Scientist: The target is a 3-hydroxyacyl-ACP dehydratase from a Cyclobacteriaceae bacterium: MTRMLINDFFSVQEKHSDSNRIEAALILNPEHAIFTGHFPQKPVVPGVCMVQIVREMIEADRQIKLQLVLADSIKFLNVIDPNETTSINLSVQISVDEVFQYKVAATIFSGEVIYFKLSGIFSIVNG

The starting binder is a nanobody: QVQLVESGGGLVQAGGSLRLSCAASGSTSSILHMGWYRQAPGKERELVAAINVTRGSTYYADSVKGRFTISRDNAKNTVYLQMNSLKPEDTAVYYCAALDRATLSAYWGQGTQVTVSS

Where do they meet?

Colleague: Numbering each chain sequentially, the binder covers the target's I94 to Y102 stretch and its C-terminal I124 to G127, and reaches S19, N20 and the helical R62. All three CDRs take part, along with framework residues. Every structure here, and every gain, loss or unchanged result, is a computed estimate rather than a measurement.

Scientist: Does L32->F, in the binder's CDR1, favour or disfavour complex formation?

Colleague: It is predicted to disfavour it. Both side chains rest on target V96. Elsewhere, binder L99 and L104 gain contacts with target I124 and Y102, while binder L104 loses N20 and W108 loses I124. The larger ring may unsettle the fit, and the starting design remains the incumbent.

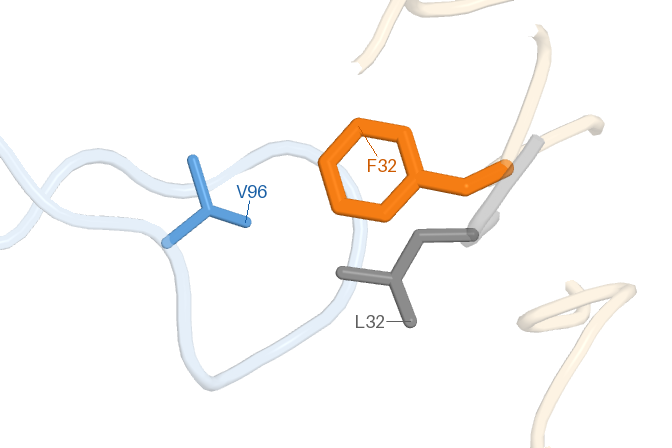
L32->F beside target V96, with the old side chain gray, the new one orange and target residues blue. The close-ups each come from a single predicted structure, whose polar contacts are dashed; only those that persist from model to model count as bonds in the text.

Scientist: With A97->E in CDR3, is the complex more or less stable?

Colleague: Far less stable, by prediction. The alanine sits against target F100, and the candidate has no dependable placement. A longer, charged side chain probably suits that aromatic neighbour poorly.

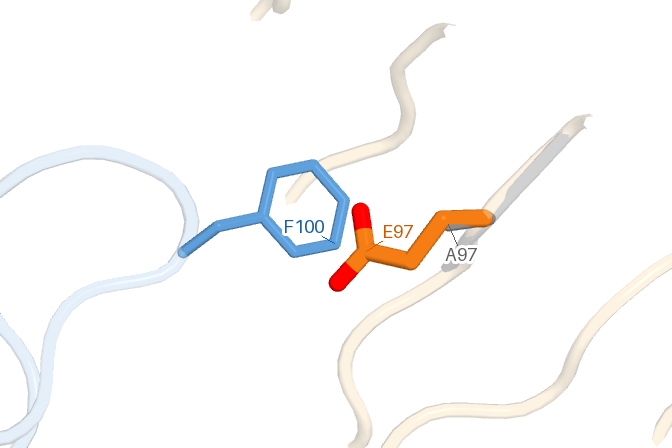
A97->E laid onto the earlier design's pose, with target F100.

Scientist: Does binding suffer with H33->A in CDR1?

Colleague: Yes, predicted binding suffers badly. The histidine lies against target V99 and F100 and hydrogen-bonds to the F100 backbone. Alanine offers little surface and no side-chain hydrogen bond, which may be why no clear pose emerges.

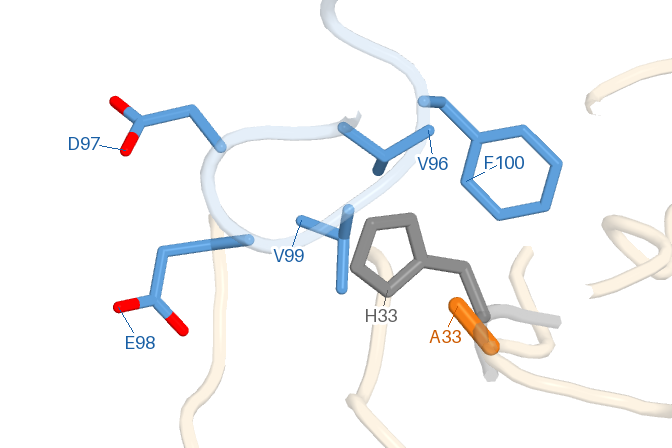
H33->A with target V96 through F100.

Scientist: After L104->Q in CDR3, how does the candidate compare with the incumbent?

Colleague: It is predicted to bind far worse, and its position is uncertain. The leucine nestles among target N20, I94 and V96 while its backbone hydrogen-bonds to Y102. Glutamine is similar in size but polar, so this spot seems to need a hydrophobic side chain.

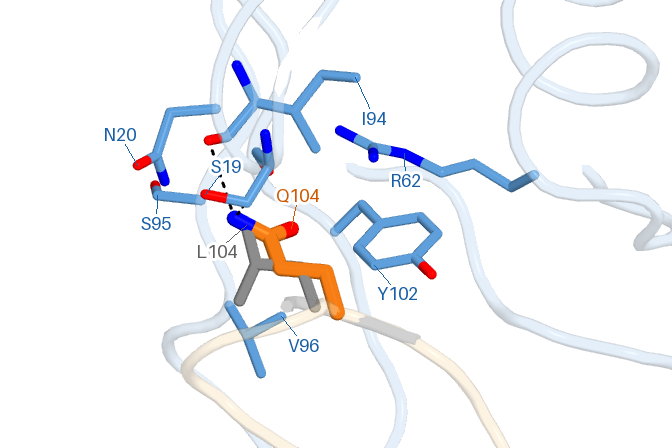
L104->Q with target N20, I94, V96 and Y102.

Scientist: How does binding shift with A50->K + A98->G + T103->P + L104->P?

Colleague: It is expected to weaken sharply, leaving no reliable pose. Lysine brings charge where CDR2's A50 meets target V99 and F100, while A98 only grazes F100. The prolines could disrupt CDR3's backbone hydrogen bonds, from T103 to target R62 and from L104 to target Y102. The blame cannot be divided.

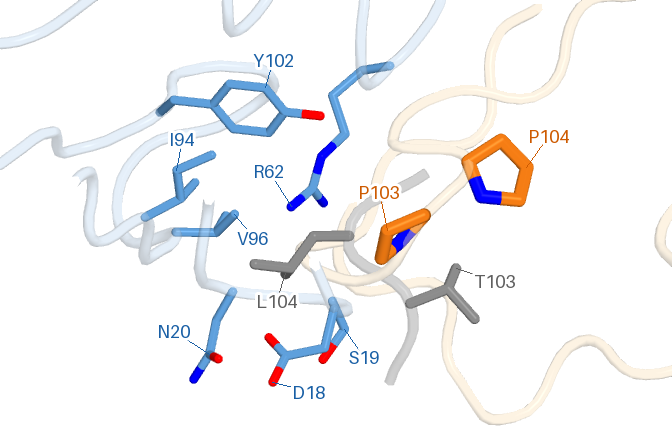
L104->P + T103->P laid onto the earlier design's pose, with target N20, R62, I94, V96 and Y102.

Scientist: Is Y59->R + A98->P + L99->A + L104->F likely to hurt the interaction?

Colleague: Yes, severely, according to the prediction, and the candidate does not dock convincingly. In the incumbent, CDR2's Y59 leans on target V99, and CDR3's L99 covers target V96 and F100. Both change, as does L104, while proline constrains the loop, so no single cause stands out.

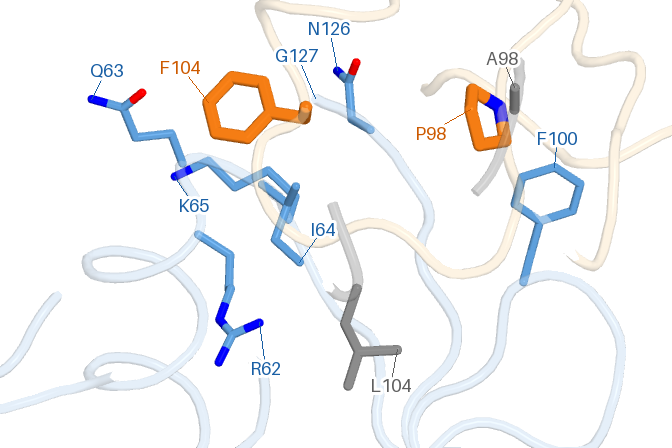
L104->F + A98->P laid onto the earlier design's pose, with target R62 through K65, F100, N126 and G127.

Scientist: Is the complex favoured or disfavoured by L104->G?

Colleague: Strongly disfavoured in the model, with no settled pose. Glycine could still make the backbone hydrogen bond to target Y102, but has nothing to set against I94 and V96 and loosens the loop. As with glutamine, losing the hydrophobic fit is a plausible cause.

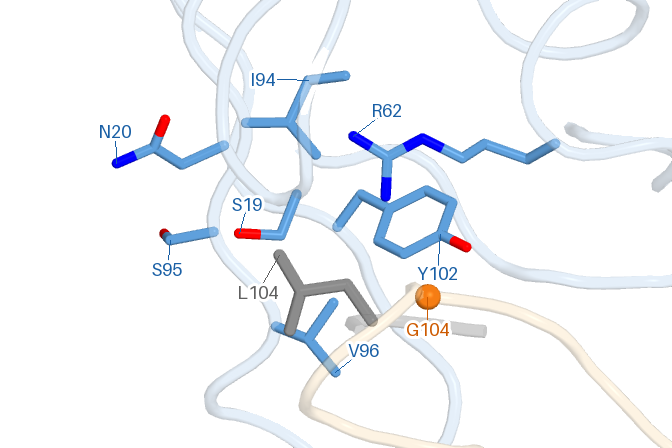
L104->G with target N20, I94, V96 and Y102.

Scientist: Does T28->V + H33->M + A102->T + L104->G make the complex more or less stable?

Colleague: Much less stable, as computed, and the placement is unclear. CDR1's T28 has no lasting target contact, and CDR3's A102 bonds to target S19 through its backbone. Methionine cannot reproduce the H33 hydrogen bond, but L104->G causes a large drop alone, so we learn little about the others.

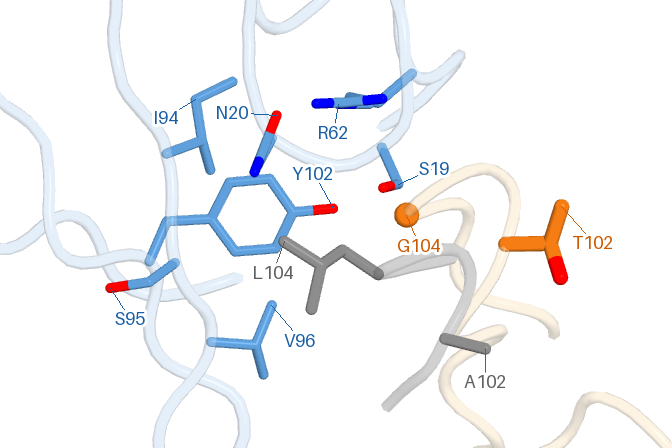
L104->G + A102->T with target S19, N20, I94, V96 and Y102.

Scientist: Would binding suffer under T28->I + H33->N + N52->S + L104->Y?

Colleague: Yes, the predicted loss is large, with no trustworthy pose. T28 and CDR2's N52 have little contact to lose, the latter just brushing target V99. Replacing the H33 ring or putting bulky tyrosine in the leucine's place looks more suspect, though neither is tested alone.

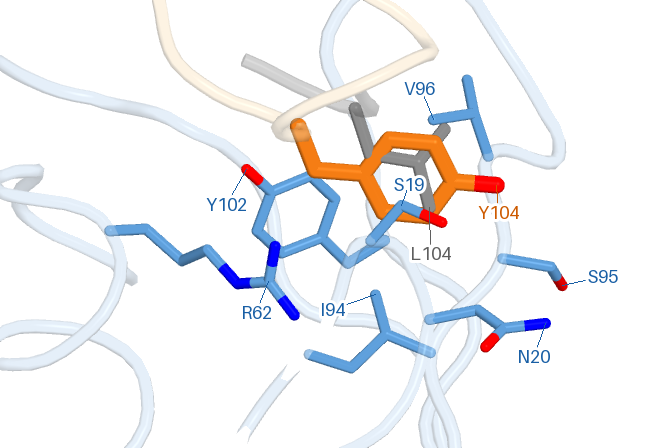
L104->Y with target N20, I94, V96 and Y102.

Scientist: How does a candidate with M34->V in CDR1 compare?

Colleague: It binds worse than the incumbent in the prediction. Either residue hardly reaches target F100, though binder W108 loses its contact with target I124. This position usually faces a nanobody's core, so the effect may be indirect; the contacts don't settle it.

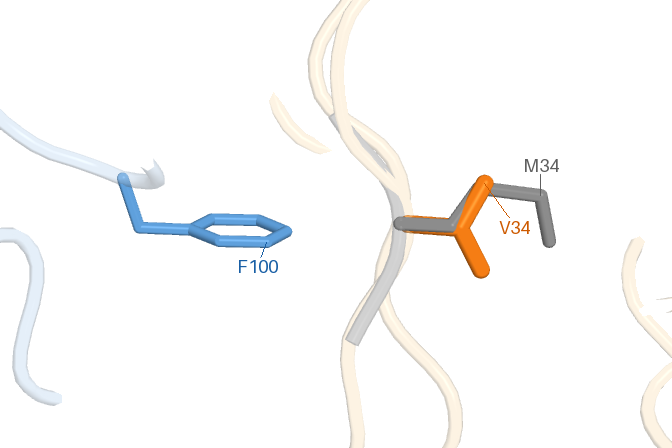
M34->V with target F100.

Scientist: Which way does binding move with S105->L in CDR3?

Colleague: It is predicted to strengthen. Serine has no consistent target contact, whereas leucine just reaches target R62. It may shelter the aliphatic part of that arginine, although so light a touch hardly explains the gain. This candidate becomes the incumbent.

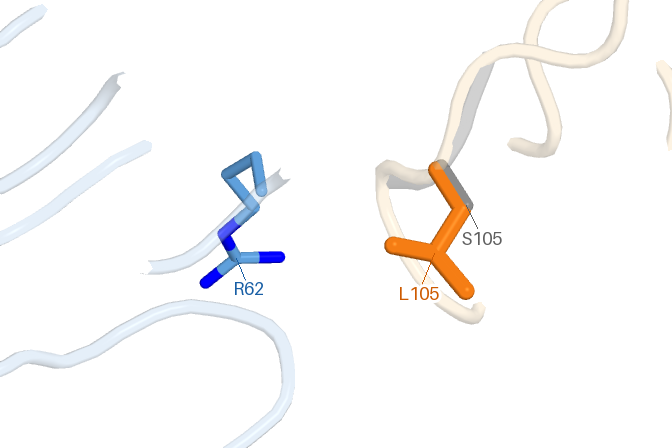
S105->L with target R62.

Scientist: Is L32->V + N52->L + L99->F + L104->A likely to harm the interaction?

Colleague: Yes, the model indicates great harm and finds no convincing pose. The binder's L32, L99 and L104 all touch target V96, and all change size at once, while N52 is marginal. Shrinking L104 fits the glycine result, but its share is unknown.

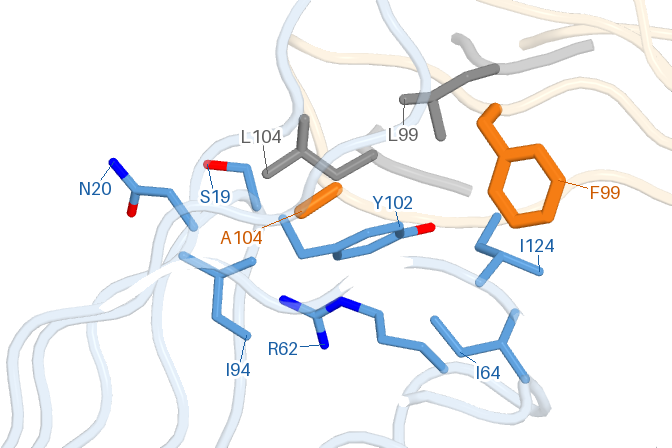
L104->A + L99->F with target N20, I94, Y102 and I124.

Scientist: Does N52->K + S57->T + A102->T + A106->V favour or disfavour the complex?

Colleague: The prediction favours it. Where asparagine only skims target V99, lysine packs against it, forms a salt bridge with target D97 and hydrogen-bonds to the D97 backbone. In CDR3, V106 rests on target F100 and I124, whereas alanine only grazes I64 and I124. T102 makes a backbone hydrogen bond to target S19, which the incumbent's alanine merely brushes. CDR2's position 57 makes no regular contact either way. The gain belongs to the set, and all four edits enter the new incumbent.

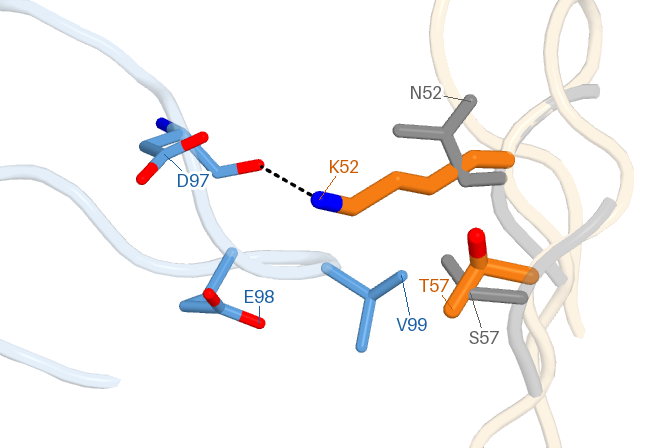
N52->K + S57->T with target D97, E98 and V99.

Scientist: With K52->S, is the complex more or less stable?

Colleague: Less stable, computationally. Serine loses the salt bridge and hydrogen bond to target D97 and scarcely meets V99. This suggests that lysine's reach and positive charge both contribute, and it stays.

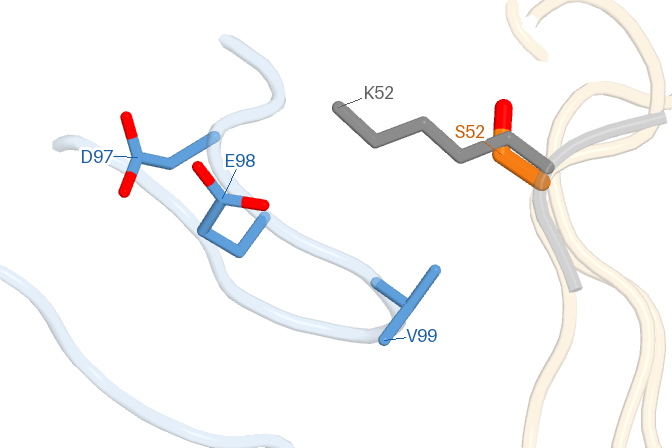
K52->S with target D97, E98 and V99.

Scientist: Does binding suffer if the incumbent takes H33->S?

Colleague: Yes, predicted binding suffers. Serine still contacts target V99 and F100 but lacks the hydrogen bond to the F100 backbone, which likely matters. The drop is milder than with alanine, though that edit is made on a different incumbent.

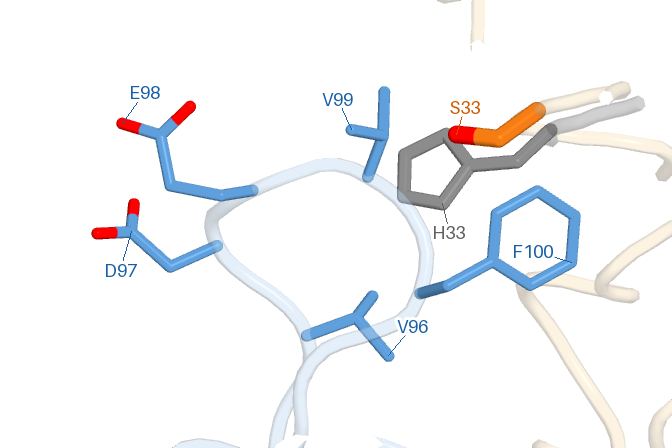
H33->S with target V96 through F100.

Scientist: Following L99->A alone, how does the candidate compare?

Colleague: Its modelled binding is far worse than the incumbent's, and no pose is well supported. Leucine spans target V96 and F100, and alanine is probably too short to cover them.

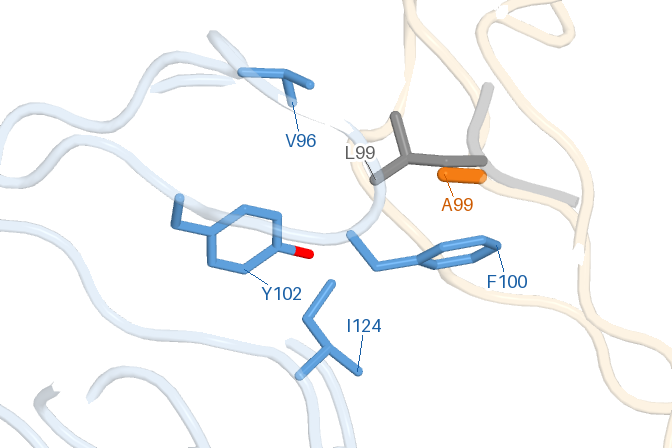
L99->A with target V96, F100, Y102 and I124.

Scientist: Which design comes out best overall?

Colleague: The one carrying N52->K + S57->T + A102->T + S105->L + A106->V. It is predicted to bind better than the start, with moderate confidence in the interface. Its sequence is: QVQLVESGGGLVQAGGSLRLSCAASGSTSSILHMGWYRQAPGKERELVAAIKVTRGTTYYADSVKGRFTISRDNAKNTVYLQMNSLKPEDTAVYYCAALDRTTLLVYWGQGTQVTVSS

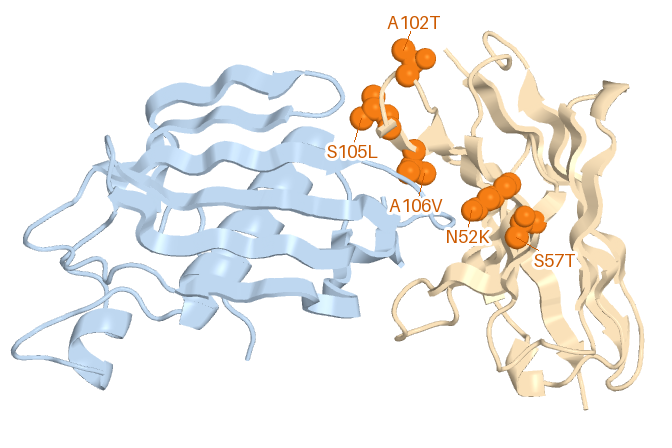
The final complex, with the target pale blue, the binder pale orange and side chains that differ from the start as orange spheres.

Scientist: So what does this target want from a binder?

Colleague: The predictions favour close, mostly hydrophobic cover of target I94, V96, V99 and F100. On the binder, that means leucines at 32, 99 and 104, a small alanine at 97, and histidine at 33 to both pack and hydrogen-bond. They also favour lysine at 52 opposite target D97, leucine at 105 beside target R62, and keeping M34. Valine at 106 fits against target F100 and I124, though its separate value is untested.

The best model also retains CDR3's backbone hydrogen bonds to target S19, R62 and Y102, and framework Y37, R45 and W108 along the target's C-terminal end. The predictions argue against shrinking binder 33, 99 or 104, making 104 polar, enlarging 32 to phenylalanine, or placing glutamate at 97 against target F100.